Interviewer: How does a binder hold a surface where hydrophobic patches lie among charges of both signs and exposed loop backbone? That is the problem at this site on a DUF4440 domain-containing protein.

The target sequence is: MSPTSHRDRERNGHPAEPDLVTAPELLPVLEALRRREPIFHRPGFGSRRADFERMVEADFWEVGASGLRYSRAHVLDVLEHRAPDPAEHGWTTRDFHCRELGPDTYLLTYTLEQGERVSRRSTIWRRRADDWVILFHQGTLVAAS

The starting minibinder, 63 residues long, is: MKVDMTGMTVDERFLLQTIRRFTDMFIAEKEAEGIKPEDWSEEDKEEYFKVLYYYIQYYYNMF

Modelled complex:
Amino acid sequence: MSPTSHRDRERNGHPAEPDLVTAPELLPVLEALRRREPIFHRPGFGSRRADFERMVEADFWEVGASGLRYSRAHVLDVLEHRAPDPAEHGWTTRDFHCRELGPDTYLLTYTLEQGERVSRRSTIWRRRADDWVILFHQGTLVAAS
Amino acid sequence: MKVDMTGMTVDERFLLQTIRRFTDMFIAEKEAEGIKPEDWSEEDKEEYFKVLYYYIQYYYNMF
Repeated sequence: MSPTSHRDRERNGHPAEPDLVTAPELLPVLEALRRREPIFHRPGFGSRRADFERMVEADFWEVGASGLRYSRAHVLDVLEHRAPDPAEHGWTTRDFHCRELGPDTYLLTYTLEQGERVSRRSTIWRRRADDWVILFHQGTLVAAS
Repeated sequence: MKVDMTGMTVDERFLLQTIRRFTDMFIAEKEAEGIKPEDWSEEDKEEYFKVLYYYIQYYYNMF
């Protein structure tokens, strides 16, 4: 057992929490997608505008954790003009779960920690031959209600 | 100097910390060019806000 079993530890200790288990046949998909999250913030998958254009479907759009909606065009404009910042390397991800929505189409959910800012992320992916494109991204803040 | 963050949500603190980190980086970059903050031109100020806009979009608003 690695120390990362605490990443999976008591995640469902609270009675209301779901008991999320990725089906064994989807574990290869989970691993492939986990390496790409948080989407756009993994330089090993490319960092130029053309790389991001290949990552997103033509009809891609997203909802930021604040609830605002962003078009594909806006997202690509931001990615092209972003200032580099190594701080994003300190972000952590956990609680990955993957389910199939249809042929070659998957829902990936996880928790993102940006320092003390915690959010739940939902992304929808499509497999294209030996690659992946994202259709949708949404974040929801884990905040005191 | 300390900023009193009493009453801020976690999200508001993250936004301010994001702005602060970017601002420190921008100041350091300009100082490496020999330009202190008190000597920023109007063009430097315009550049600061333009780059800050994209920084906030990338690290906060889109995420």

Designer: It has to cover nonpolar surface without stranding polar groups, here using two helices and its tail. All structures and binding effects we discuss are computed predictions, not experimental measurements. Each variant makes replacements in the binder and is compared with the parent, the best design so far.

Interviewer: What about phenylalanine 14 to leucine, phenylalanine 22 to methionine and methionine 62 to valine together?

Designer: That variant ranks far worse, and no reliable complex emerges. In the parent, Phe14 meets target Gln114 and Arg117, Phe22 grazes target Ala83, and Met62 lies against target Glu62, Val75 and Val78. Lost packing may be responsible, but no single replacement can be blamed.

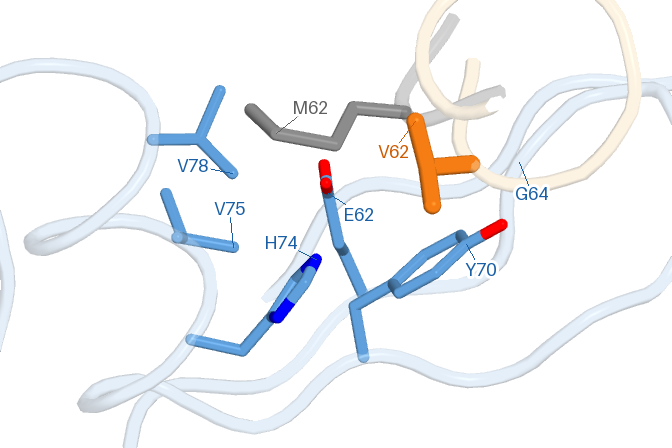
Methionine 62 to valine, overlaid on the parent's pose near target Glu62, Val75 and Val78, with the old side chain gray, the new orange and target residues blue. In every panel, a dashed line is a polar contact in that particular model; the text follows the consensus of the predictions, so the two can differ.

Interviewer: And tyrosine 55 to asparagine, in the second helix?

Designer: It is predicted to improve binding greatly. Tyrosine hydrogen-bonds to target Asp85, whereas asparagine rests against target Arg82 and bonds to the Ala83 backbone. The smaller amide seems to fit this loop better. This becomes the parent.

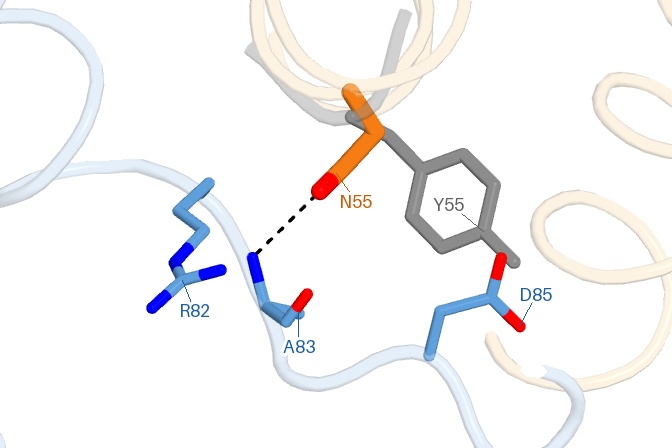
Tyrosine 55 to asparagine, with target Arg82, Ala83 and Asp85.

Interviewer: Tyrosine 58 to isoleucine, asparagine 61 to histidine and methionine 62 to glutamate?

Designer: Together they are computed to be strongly unfavorable. Binder position 58 loses its hydrogen bond to target His41, while 61 keeps its contacts. The new glutamate gives up target His74, Val75 and Val78 and approaches the target's own Glu62. Repulsion plausibly contributes, though it isn't isolated.

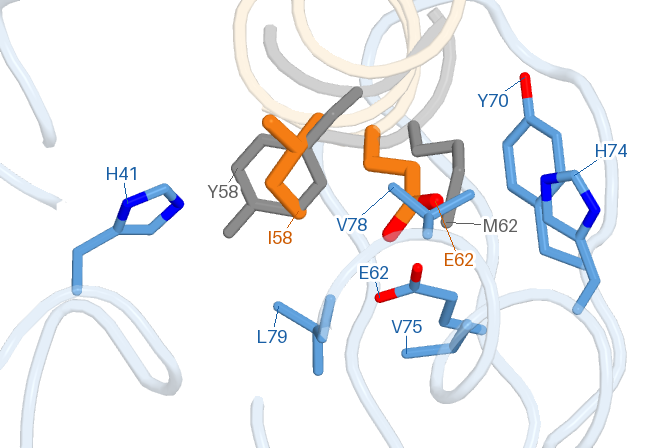
Methionine 62 to glutamate and tyrosine 58 to isoleucine, with target His41, Glu62 and Val78.

Interviewer: How does asparagine 55 to tryptophan fare?

Designer: It ranks far worse. The indole touches target Asp85, but the Arg82 contact and Ala83 backbone bond disappear. Like tyrosine, it is probably too bulky here.

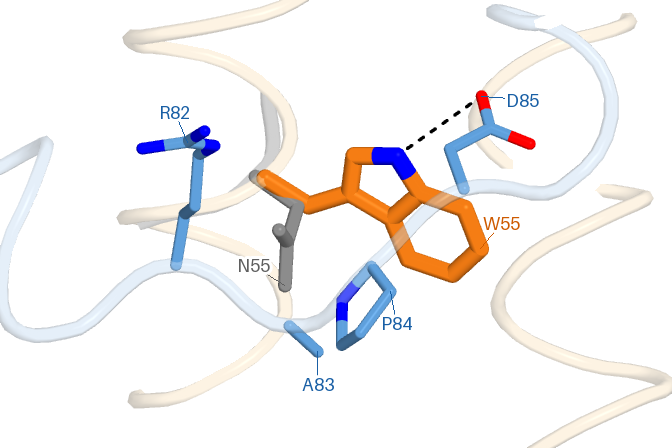
Asparagine 55 to tryptophan, with target Arg82, Ala83 and Asp85.

Interviewer: Asparagine 61 to aspartate?

Designer: That is expected to reduce affinity sharply, with no dependable placement of the binder. In the parent, this residue's backbone bonds to target Ala65 and Ser66. A charge may be costly so close to the surface, but that is conjecture.

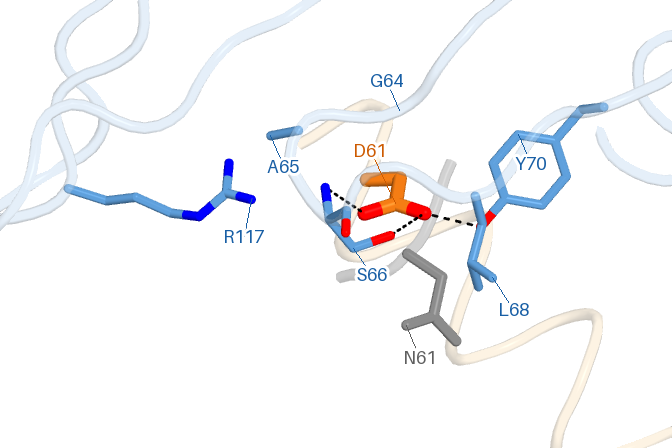
Asparagine 61 to aspartate, with target Ala65, Ser66 and Tyr70.

Interviewer: In the first helix, phenylalanine 22 to tyrosine?

Designer: It is predicted to impair binding. Packing against target Ala83 and Asp85 gives way to a hydrogen bond with the Ala83 backbone, apparently a poor exchange.

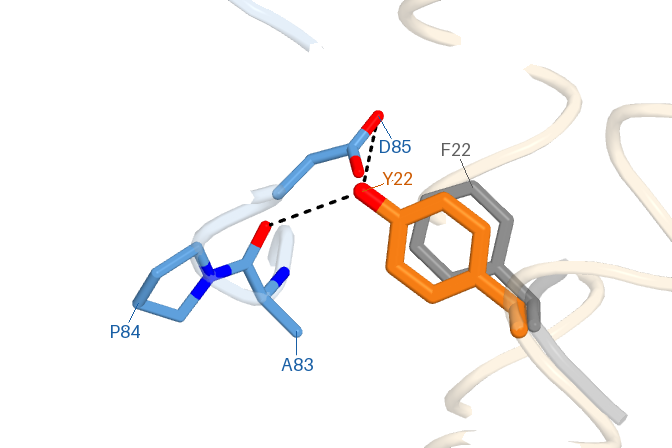
Phenylalanine 22 to tyrosine, with target Ala83, Pro84 and Asp85.

Interviewer: At the tail, phenylalanine 63 to glutamine?

Designer: It ranks about the same, so the parent stays. The ring's contacts, including target Trp91, Leu112 and His137, vanish, while the backbone keeps its bond to target Arg121 and adds one to Arg117. The contacts don't explain why losing so much packing costs so little.

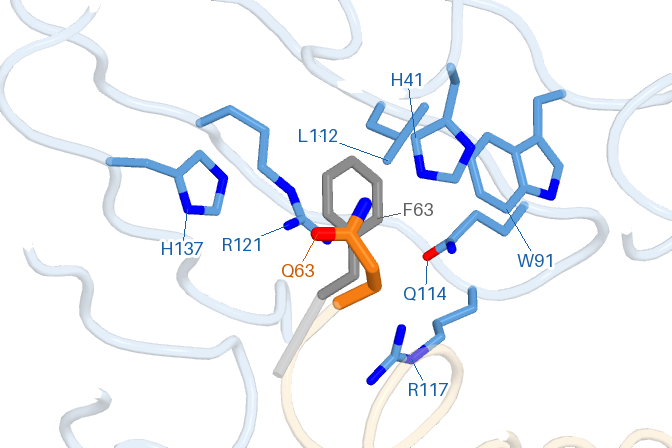
Phenylalanine 63 to glutamine, with target Trp91, Arg117 and Arg121.

Interviewer: What does phenylalanine 14 to aspartate do?

Designer: It is computed to be highly unfavorable. The ring lies along target Gln114 and Arg117, while aspartate scarcely reaches the arginine. An opposite charge seems no substitute for that broad contact.

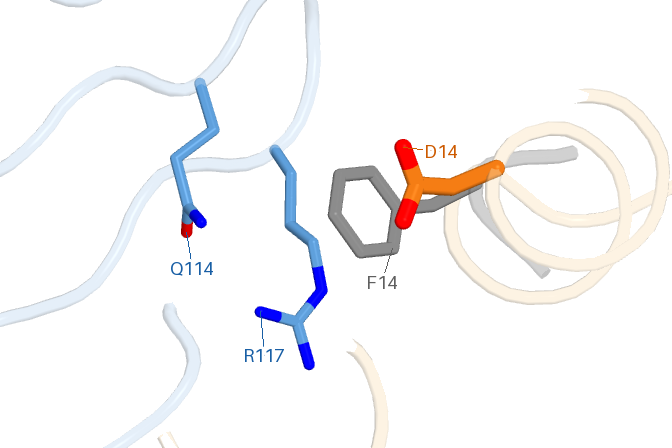
Phenylalanine 14 to aspartate, with target Gln114 and Arg117.

Interviewer: Tyrosine 48 to phenylalanine, asparagine 55 to threonine and tyrosine 59 to histidine?

Designer: The combination ranks worse. Binder position 48 has no lasting target contact either way, and Thr55 lets go of the loop. Binder His59 only brushes target Arg117, where tyrosine touches Trp91 and bonds to the Ala83 and Asp85 backbones. Either loss could matter.

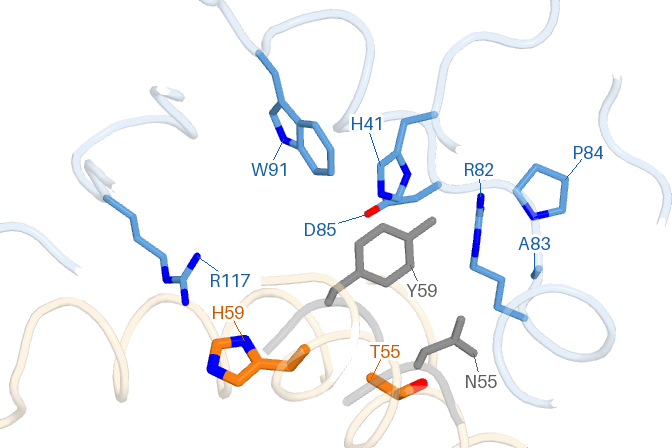
Tyrosine 59 to histidine and asparagine 55 to threonine, with target Ala83, Asp85 and Trp91.

Interviewer: Aspartate 11 to tryptophan, in the first helix?

Designer: It is predicted to impair binding severely. Aspartate hardly reaches target Arg117 and Leu141. Tryptophan finds target Trp91, but the binder shifts and its Arg21 loses a salt bridge to target Asp85. Accommodating the ring appears to disturb contacts elsewhere.

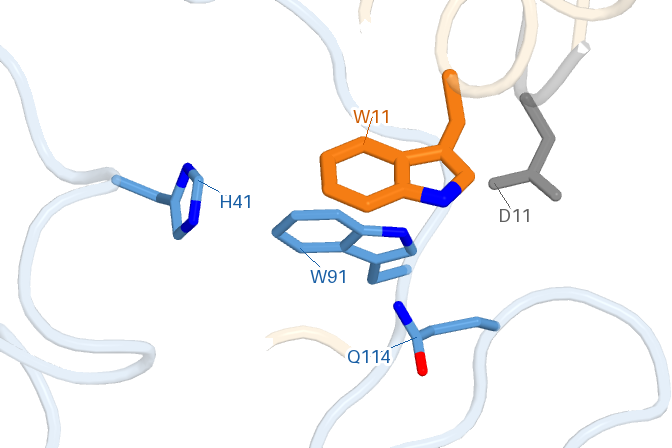
Aspartate 11 to tryptophan, with the parent overlaid on the new pose near target His41, Trp91 and Gln114.

Interviewer: And asparagine 55 to threonine alone?

Designer: That ranks worse. Threonine keeps the bond to the target's Ala83 backbone but loses contact with Arg82, suggesting that being small and polar is not enough.

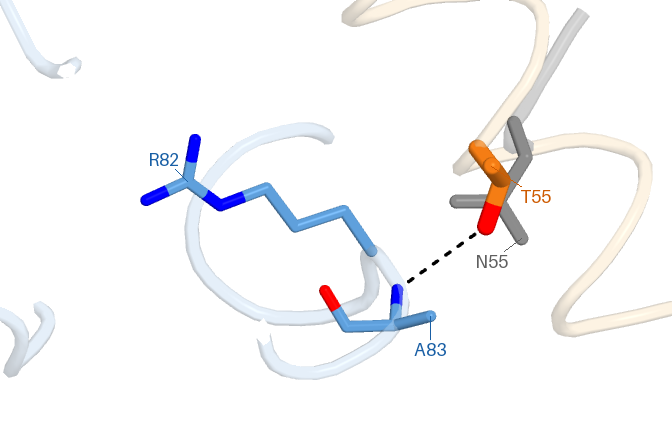
Asparagine 55 to threonine, with target Arg82 and Ala83.

Interviewer: Tyrosine 58 to phenylalanine?

Designer: Predicted binding is essentially unchanged, and tyrosine stays. The hydrogen bond to target His41 goes, but the ring keeps its neighbors and adds target Phe40, which may compensate.

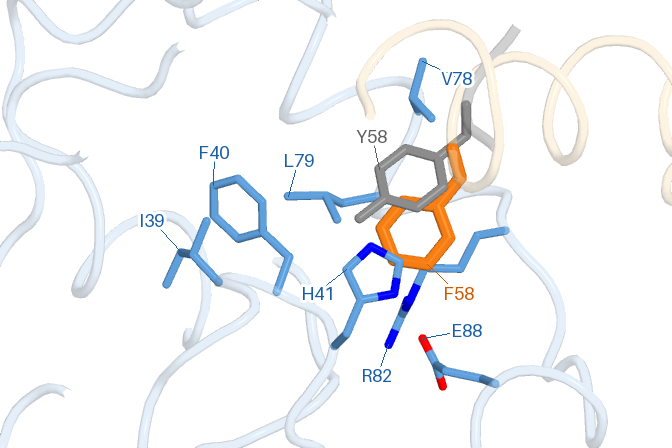
Tyrosine 58 to phenylalanine, with target Phe40, His41 and Leu79.

Interviewer: What about phenylalanine 22 to leucine?

Designer: It is expected to reduce affinity substantially. Leucine loses touch with target Ala83 and Asp85, and binder Tyr58 loses target His41 and Val78. Hydrophobicity without the ring's reach seems insufficient.

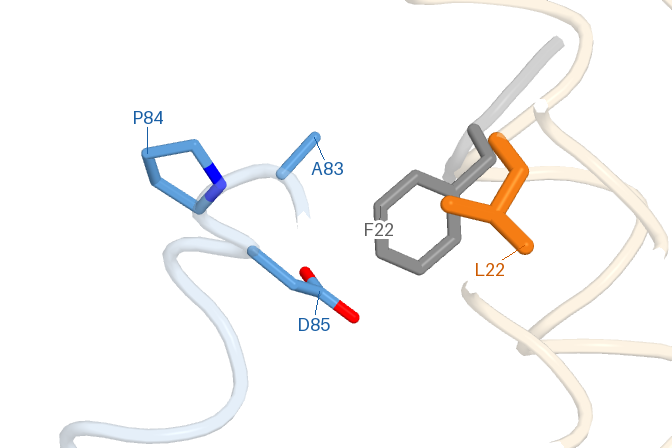
Phenylalanine 22 to leucine, with target Ala83, Pro84 and Asp85.

Interviewer: Valine 10 to tryptophan?

Designer: This ranks far worse. Tryptophan keeps valine's contacts with target Glu116, Arg117 and Ala144 and adds Leu141. Farther along the helix, however, binder Arg21 and Phe22 both lose their hold on target Asp85, which probably outweighs the local gain.

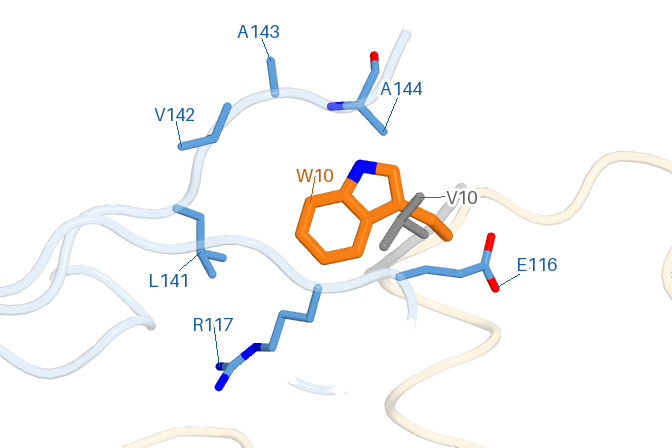
Valine 10 to tryptophan, with target Glu116, Arg117, Leu141 and Ala144.

Interviewer: Aspartate 11 to glutamate?

Designer: That is expected to enhance affinity. An extra methylene apparently brings the same charge within reach, turning glancing contacts into a salt bridge with target Arg117 and packing against Arg117 and Leu141. This is the new parent.

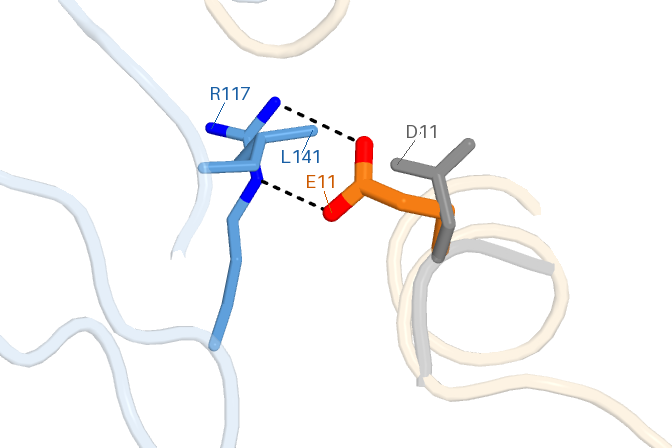
Aspartate 11 to glutamate, with target Arg117 and Leu141.

Interviewer: How about tyrosine 59 to histidine by itself?

Designer: It is computed to be unfavorable. Histidine still bonds to the target's Ala83 backbone and touches Asp85, but loses hydrogen bonds to Asp85 and Glu88 and contact with His41 and Trp91. It is probably too short to span them.

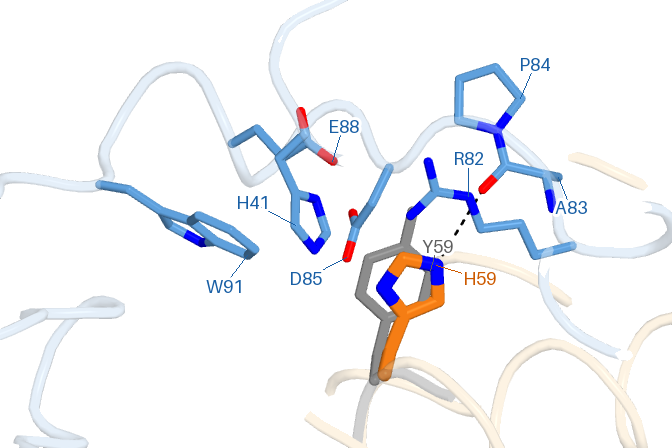
Tyrosine 59 to histidine, with target Ala83, Glu88 and Trp91.

Interviewer: Threonine 18 to leucine, arginine 20 to valine and tyrosine 59 to arginine?

Designer: The set is predicted to improve binding, and all three carry forward. Binder Arg59 retains the target Ala83 bond and Trp91 contact, forms a salt bridge with Glu88, and bonds through its backbone to Gln114. That suits an acidic loop, but binder positions 18 and 20, despite having no persistent target contact, may contribute indirectly.

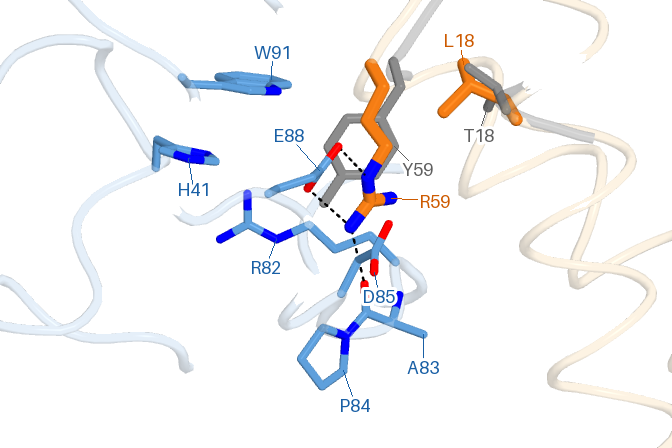
Tyrosine 59 to arginine and threonine 18 to leucine, with target Ala83, Glu88 and Trp91.

Interviewer: Valine 10 to aspartate, arginine 21 to glycine and asparagine 61 to arginine?

Designer: That variant ranks worse. Binder Asp10 loses target Glu116 and Arg117, and glycine removes the salt bridge to target Asp85 and may loosen the helix. Binder position 61 touches target Tyr70 either way. Their separate effects are unresolved.

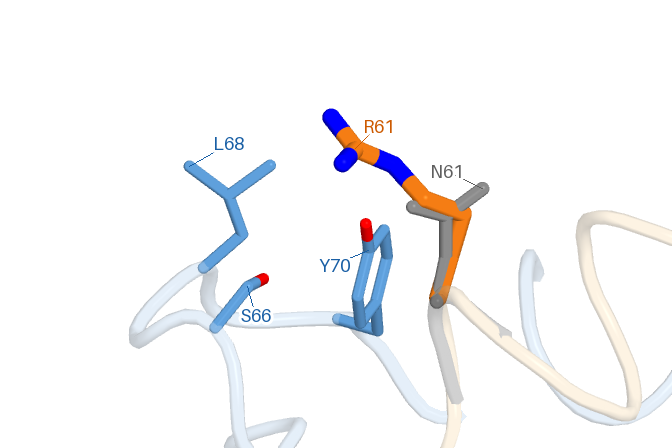
Asparagine 61 to arginine, with target Ser66, Leu68 and Tyr70.

Interviewer: And tyrosine 58 to phenylalanine in this parent?

Designer: It is computed to be roughly neutral, so the parent stands. Hydrogen bonds to target His41 and Arg82 and contact with Trp91 give way to packing against Phe40 and Val78, seemingly an even trade.

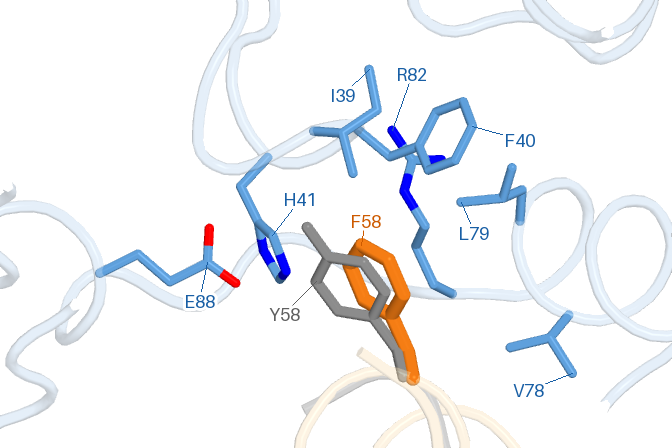
Tyrosine 58 to phenylalanine, with target Phe40, His41, Val78 and Arg82.

Interviewer: Which design ranks best overall?

Designer: The one carrying Glu11, Leu18, Val20, Asn55 and Arg59. It ranks far better than the start, with a confidently predicted interface.

Its sequence is: MKVDMTGMTVEERFLLQLIVRFTDMFIAEKEAEGIKPEDWSEEDKEEYFKVLYYNIQYRYNMF

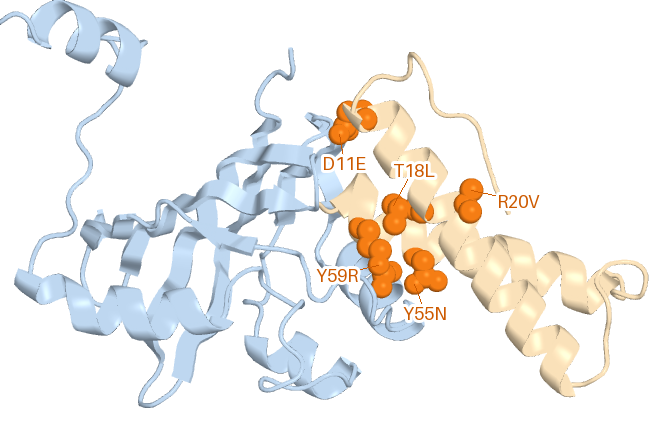
The final complex, with the target pale blue, the binder pale orange and side chains that differ from the start as orange spheres.

Interviewer: So what does this target want from a binder?

Designer: On the first helix, the predictions favor a compact Val10, a Glu11 long enough to pair with target Arg117, and phenylalanines at 14 and 22. Binder Arg13 and Arg21 pair with target Glu116 and Asp85, though neither is varied alone.

On the second, they favor Asn55 against the target's loop backbone and a long side chain at 59, arginine in the best design, reaching target Glu88 and Trp91. Either tyrosine or phenylalanine serves at 58, alongside a neutral Asn61 and a Met62 covering target Val75 and Val78. The binder's terminal ring appears replaceable by glutamine.

They disfavor tryptophan at binder positions 10, 11 and 55, shorter side chains at 14, 22 and 59, and negative charge at 14, 61 and possibly 62.